The target is a gamma-butyrobetaine hydroxylase-like N-terminal domain-containing protein.

Target sequence: MQPPVDIQLIGPFLAVRWADGREDVFPGEFLRESSPSAENMGEKDILGNTYGGDGPRQFPGVGVVGFHPVGNYALSLVFSDGHSSGIYSWSYLRSLGDSLPKAS

Starting minibinder sequence: SVIVETMEMLIEKMRPNKRLYRRAIEAKRRYLREAPRLSPAERDRLGYRTFVEVVRLYLQFRREAAQ

Folding the sequences together gives this model.
Amino acid sequence: MQPPVDIQLIGPFLAVRWADGREDVFPGEFLRESSPSAENMGEKDILGNTYGGDGPRQFPGVGVVGFHPVGNYALSLVFSDGHSSGIYSWSYLRSLGDSLPKAS
Amino acid sequence: SVIVETMEMLIEKMRPNKRLYRRAIEAKRRYLREAPRLSPAERDRLGYRTFVEVVRLYLQFRREAAQ
Repeated sequence: MQPPVDIQLIGPFLAVRWADGREDVFPGEFLRESSPSAENMGEKDILGNTYGGDGPRQFPGVGVVGFHPVGNYALSLVFSDGHSSGIYSWSYLRSLGDSLPKAS
Repeated sequence: SVIVETMEMLIEKMRPNKRLYRRAIEAKRRYLREAPRLSPAERDRLGYRTFVEVVRLYLQFRREAAQ
């Protein structure tokens, strides 16, 4: 997956322009809910309760406050709640963008 | 609301480009007309889609200003 040609913070949102010209705007809450870190994922017990993570994955009011590249393959994000351990590959970010509602 | 405040800030920044500014204002007006008819969940989804449209216009505005 080619890296984005532009990445900007717009308020609590991350805006990404891809090499093919597509522009995805990610809500900070959505990215936080989708963080691939072990802290975010958690595990379920036999009753379906999540352990090892932060419980149910809703993060109202959480925004992206920073980002930096990791190698040439991914982006590390920093969130307003202090979470910074998620590493989002370009292909993962692209797939997250595919799941967002389209603007019309 | 952060979304509304951010959207209004972006629209105001686009004022020097009348074409993009008018498109952003129209997107906001469409939202204001349609939102009262919607359930809260549908209104939130439309609000997000409207915001994304305005952000994309703003990013276009930045590209044209850099030419």

Nothing here was measured in a lab: every structure and every effect on binding is a model's prediction.

## Round 1: Y48->F + R62->W

The starting design is our first reference. Binder Y48 rests against target F13, P27 and P101 and hydrogen-bonds to the backbone of V25, while binder R62 grazes target Q8. Engineered into the reference, Y48->F + R62->W loosens predicted binding.

The variant cannot be placed on the target with confidence, and the reference stays. Phenylalanine lacks the hydroxyl for the backbone bond, a plausible cause, but the bulky tryptophan may share the blame.

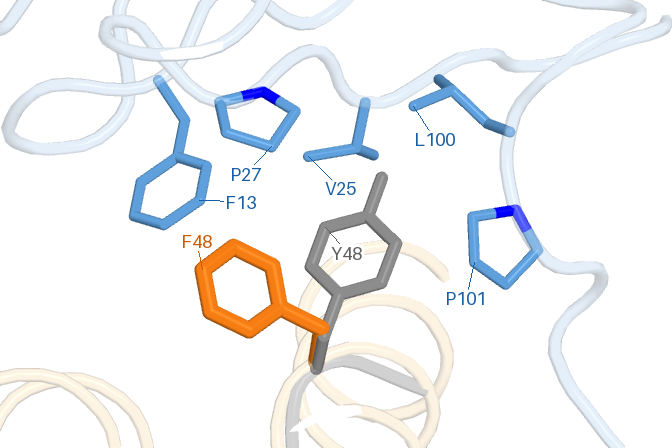
Y48->F laid onto the reference pose near target F13, V25, P27 and P101, with the old side chain gray, the new one orange and target residues blue. Only one of the repeated predictions is pictured each time, with dashes for its possible hydrogen bonds; only those that persist from model to model count as bonds in the text.

## Round 2: L59->H

Binder L59, on helix 3, lies against target E23. With L59->H, the binder likely ranks alongside the reference in predicted binding.

The histidine keeps that contact and hydrogen-bonds to target Q8 and E23, while binder R56 loses its bond to the E23 backbone. New hydrogen bonds may only repay the cost of pulling polar groups out of water. The edit is not kept.

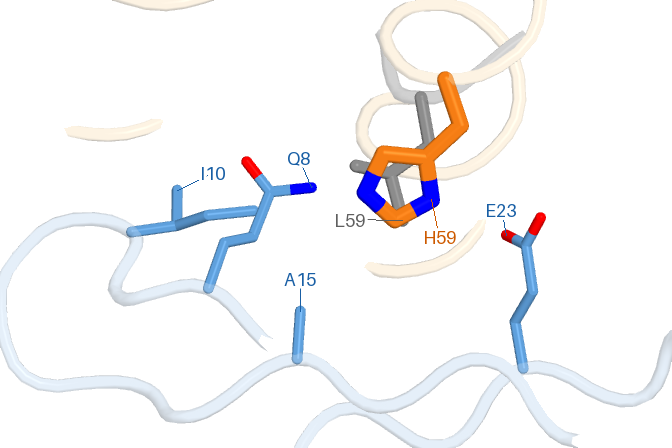
L59->H beside target Q8, I10, A15 and E23.

## Round 3: R49->L

Binder R49 touches P101, in a loop near the target's C-terminus. Provided R49->L is present, the binder's hold is predicted to tighten greatly.

Leucine contacts both target P101 and K102. Binder R45 gains a hydrogen bond to the K102 backbone, though binder V52 leaves target A103. A nonpolar side chain probably suits the proline ring and the lysine's hydrocarbon stem, and it removes a positive charge near that lysine. This design becomes the reference.

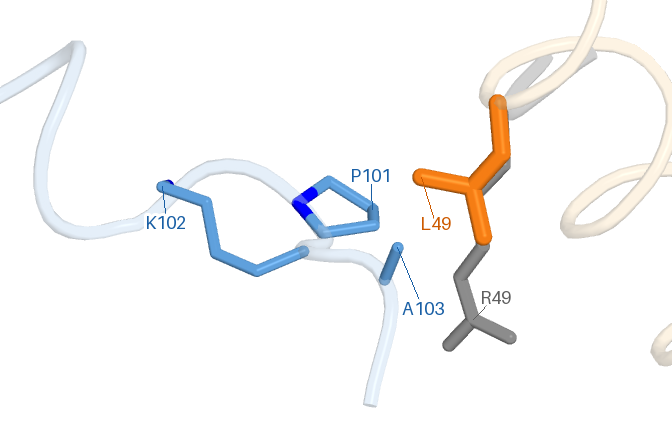
R49->L beside target P101, K102 and A103.

## Round 4: I3->H

On helix 1, binder I3 leans on target F13. Introducing I3->H weakens predicted binding.

Histidine still meets F13, but the distant binder L59 loses touch with target E23. The local contacts don't explain the drop, although a more polar side chain may be a poorer partner for the phenyl ring in this setting. The reference is unchanged.

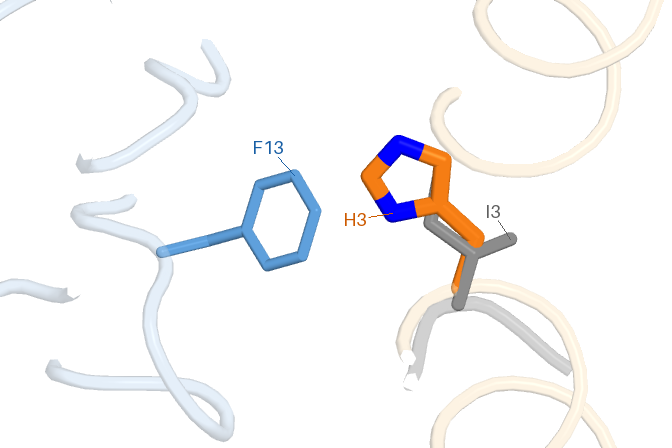
I3->H next to target F13.

## Round 5: L49->Q + F51->I

Binder L49 sits against target P101 and K102, and binder F51 against target F13 and V25. With L49->Q + F51->I, the design is expected to rank far below the reference as a binder.

Glutamine trades leucine's packing for a hydrogen bond to the K102 backbone, and binder R45 loses its own bond there. Isoleucine keeps only F13. New contacts from binder T6 to target F13 and binder V52 to target A103 don't compensate. Losing nonpolar packing at 49 would fit round 3, but neither edit is tested alone, and both are dropped.

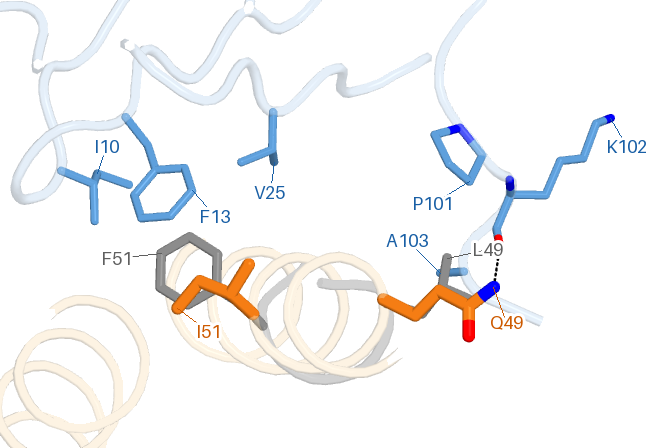
L49->Q + F51->I among target F13, V25, P101 and K102.

## Round 6: Y48->R

In the reference, binder Y48 hydrogen-bonds to the target's V25 backbone and nestles against P27, L100 and P101. With Y48->R in place, the binder's modelled hold loosens sharply.

No reliable bound arrangement emerges. A flexible, charged arginine is probably a poor substitute for an aromatic ring among these nonpolar residues. Tyrosine stays.

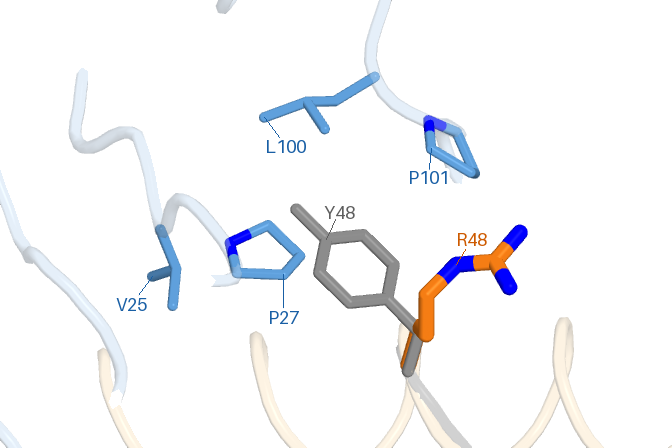
Y48->R laid onto the reference pose, with target V25, P27, L100 and P101.

## Round 7: I3->A + R62->F

Binder I3 contacts target F13, and binder R62 now hydrogen-bonds to target Q8. Built into the reference, I3->A + R62->F lowers predicted affinity.

Alanine still reaches F13, but phenylalanine only brushes Q8. Binder Y58 picks up target I10, while binder Y48 and F51 lose target L100 and V25, respectively. Either the smaller nonpolar surface at 3 or the missing hydrogen bond at 62 could be responsible. Neither edit carries forward.

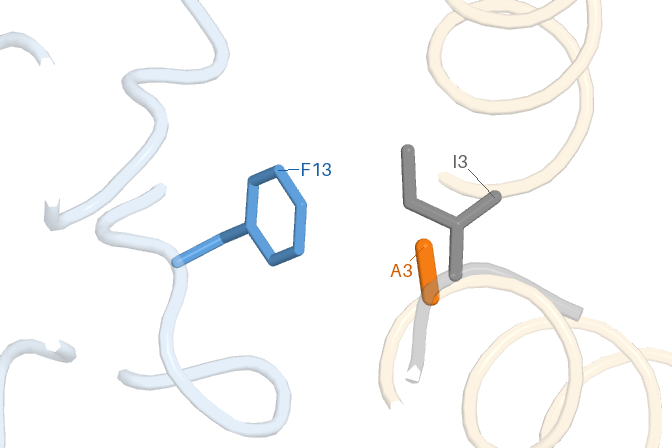
I3->A next to target F13.

## Round 8: R45->K

Binder R45 donates a hydrogen bond to the backbone of target K102. With R45->K, the binder is predicted to rank level with the reference.

Lysine gives up the bond and settles against target P101. The bond appears to be dispensable, or else the new contact makes up for it. The reference keeps arginine.

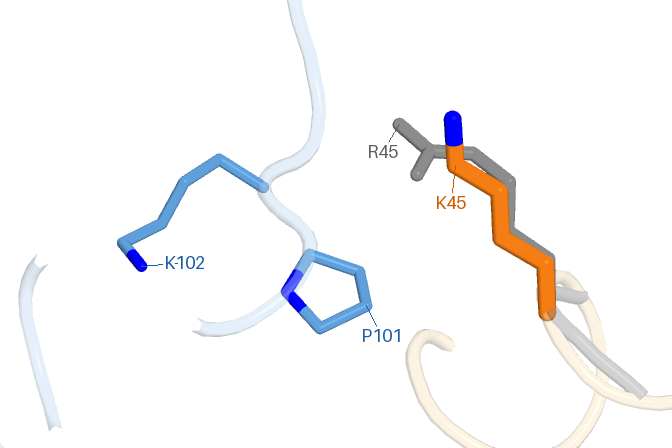
R45->K beside target P101 and K102.

## Round 9: F51->L

Binder F51 spans target F13 and V25, both in strands. Once F51->L is present, the binder's hold is expected to tighten.

Leucine touches only F13, and binder T6 now reaches that ring too. A smaller side chain may let the helices seat more comfortably. The same contacts appeared with isoleucine in round 5, however, so they are no guarantee: either side-chain shape matters or L49->Q masked a benefit. This variant becomes the reference.

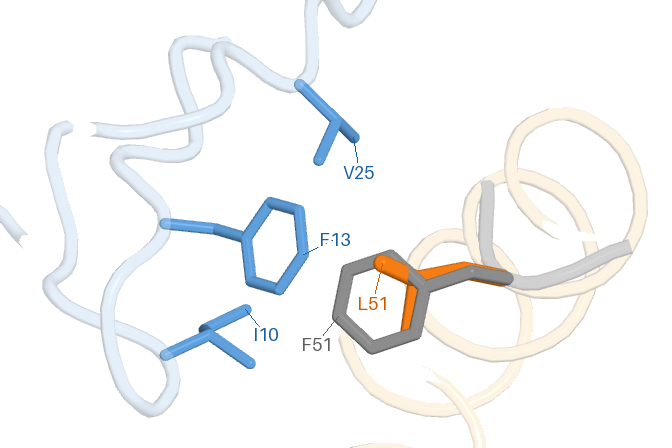
F51->L among target I10, F13 and V25.

## Round 10: I3->H + L59->F

Binder I3 now only skims target F13, and binder L59 rests on target E23. Engineered into the reference, I3->H + L59->F strengthens predicted binding.

Histidine sits against F13, and phenylalanine spreads across target D6, A15, V16, R17 and E23. Binder V2 gains target F13, binder Y48 adds packing against target V25, and binder R62 swaps its hydrogen bond with target Q8 for a salt bridge to D6.

The broad ring covering the strands is the likelier source of the gain, since I3->H alone hurt in round 4. That was a different reference, though, so the credit remains uncertain. Both edits enter the new reference.

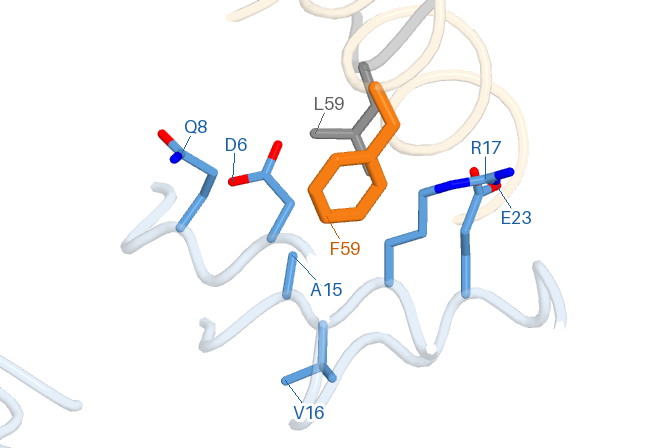
L59->F with target D6, Q8, A15, V16, R17 and E23.

## Round 11: R56->S

Binder R56 lies along target E23 and forms a salt bridge with it. With R56->S, computed binding is about the same as the reference's.

Serine hydrogen-bonds to E23 instead. Salt bridges often bring little net benefit when water competes for both charges, which may be the case here. The edit is set aside.

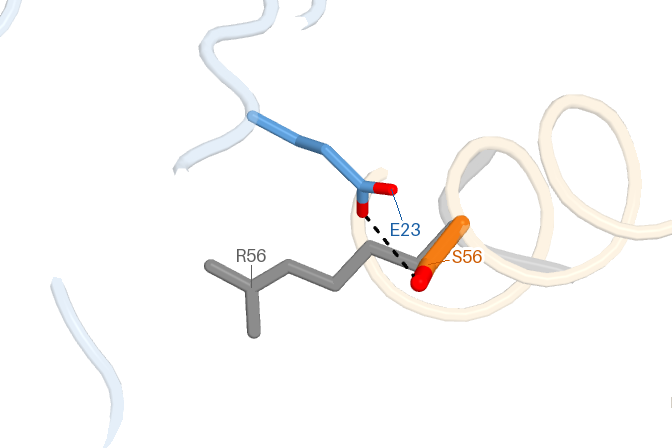
R56->S next to target E23.

## Round 12: R45->Y + Y48->R

Both binder residues hydrogen-bond to the target's backbone, R45 at K102 and Y48 at V25, and the tyrosine also contacts target V25, P27 and P101. Given R45->Y + Y48->R, the binder's predicted grip becomes far weaker.

Neither new side chain keeps a consistent contact with the target. Y48->R was very damaging alone in round 6 and could account for this, leaving the effect of R45->Y unknown. A tyrosine one helical turn away does not appear to stand in for Y48. Both edits are discarded.

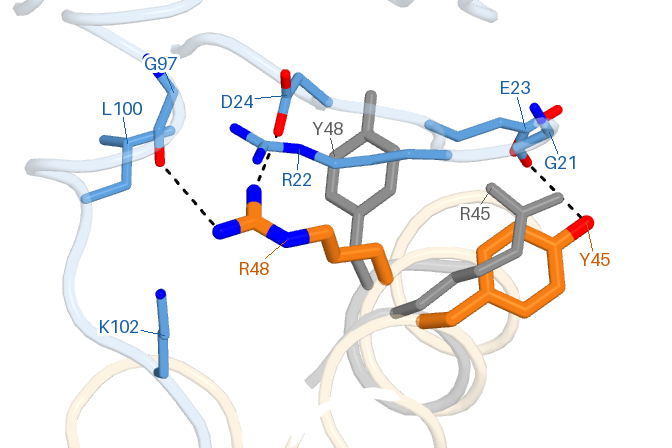
R45->Y + Y48->R, with the old binder laid onto the new pose, near target G21, R22, E23, D24, G97, L100 and K102.

## Round 13: T6->V + R56->S

Binder T6 touches target I10 and F13, while binder R56 pairs with target E23. Added to the reference, T6->V + R56->S preserves predicted binding.

Valine meets the same residues as threonine, and serine again hydrogen-bonds to E23. As R56->S was neutral alone, there is little sign of opposing effects cancelling. The reference stands.

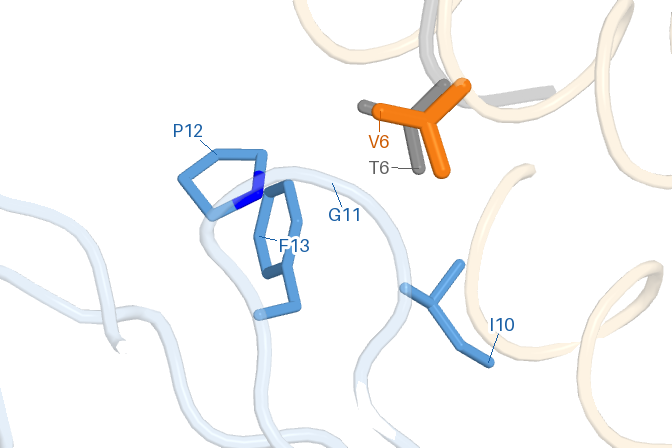
T6->V beside target I10, G11, P12 and F13.

## Round 14: T6->V

Here binder T6, which contacts target I10 and F13, changes on its own. With T6->V, the design is expected to bind on a par with the reference.

The contacts are unchanged. Threonine and valine have nearly the same branched shape, so the hydroxyl seems to matter little here. Threonine is retained.

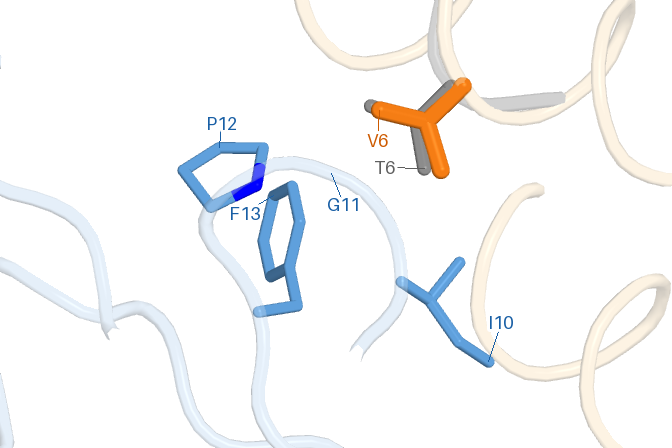
T6->V alone, with target I10, G11, P12 and F13.

## Round 15: R56->Y

Binder R56 offers target E23 both packing and an opposite charge. With R56->Y present, the binder's hold is predicted to loosen.

Tyrosine stays against E23 without the salt bridge. Serine gave up that bridge at no evident cost, so the trouble may be a bulky ring that makes no polar bond to the glutamate in return. The edit is dropped.

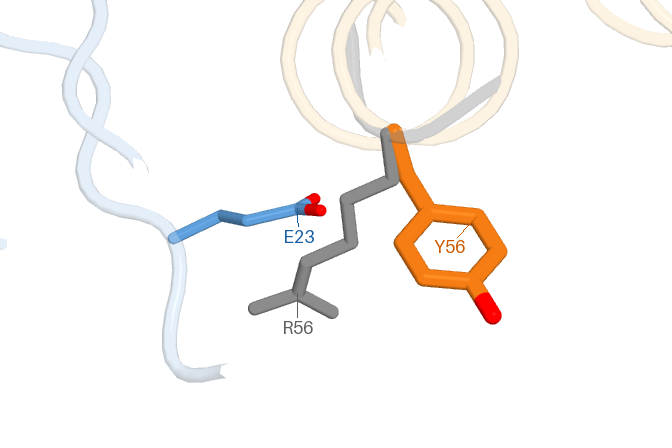
R56->Y next to target E23.

## Round 16: R45->E + R56->I

Binder R45 bonds to the target's K102 backbone, and binder R56 bridges to target E23. Engineered together, R45->E + R56->I leaves predicted binding about where it was.

Glutamate rests on target P101, isoleucine touches E23, and binder F59 gains target Q8. Both arginines' polar bonds are gone, suggesting that neither is essential and that tyrosine's problem at 56 was its size or shape. The reference stays.

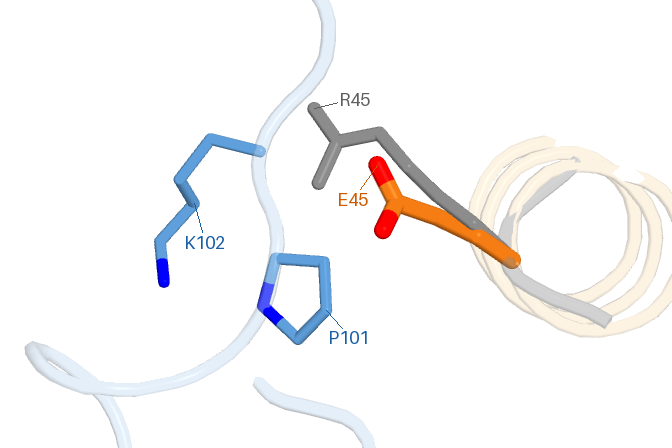
R45->E beside target P101 and K102.

## What the target wants

The best design overall is the reference from round 10. It carries I3->H + R49->L + F51->L + L59->F, has a confidently modelled interface, and is predicted to bind far better than the start.

Final sequence: SVHVETMEMLIEKMRPNKRLYRRAIEAKRRYLREAPRLSPAERDRLGYLTLVEVVRLYFQFRREAAQ

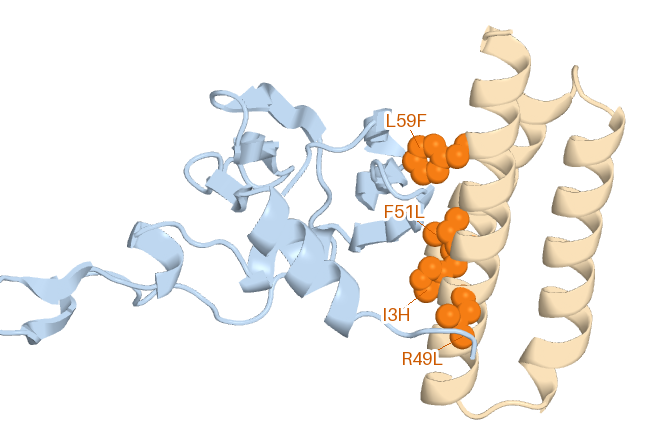
The final complex, with the target pale blue, the binder pale orange and the side chains that differ from the start as orange spheres.

The predictions favor a largely nonpolar face on binder helix 3. They favor tyrosine at 48, whose ring lies among target V25, P27 and P101 while its hydroxyl bonds to the V25 backbone. Leucine suits 49, against target P101 and K102, and beats phenylalanine at 51, against target F13. Phenylalanine at 59 covers the strands around target A15 and R17, though its benefit is seen only together with H3.

Binder V2, H3, T6, M9 and L10 on helix 1 cover target I10, P12 and F13, with threonine or valine equally acceptable at 6. On helix 3, V52 and V55 meet target V25, and R62 and R63 form salt bridges with target D6 and E23, but their individual importance is untested. Binder positions 45 and 56 can give up arginine with little predicted change.

The predictions argue against replacing binder Y48, especially with arginine, against arginine and possibly glutamine at 49, and against tyrosine at 56. Aromatics at 62 appear only in losing pairs, so they remain suspect. Overall, the predictions favor well-fitted nonpolar side chains around that tyrosine over extra hydrogen bonds.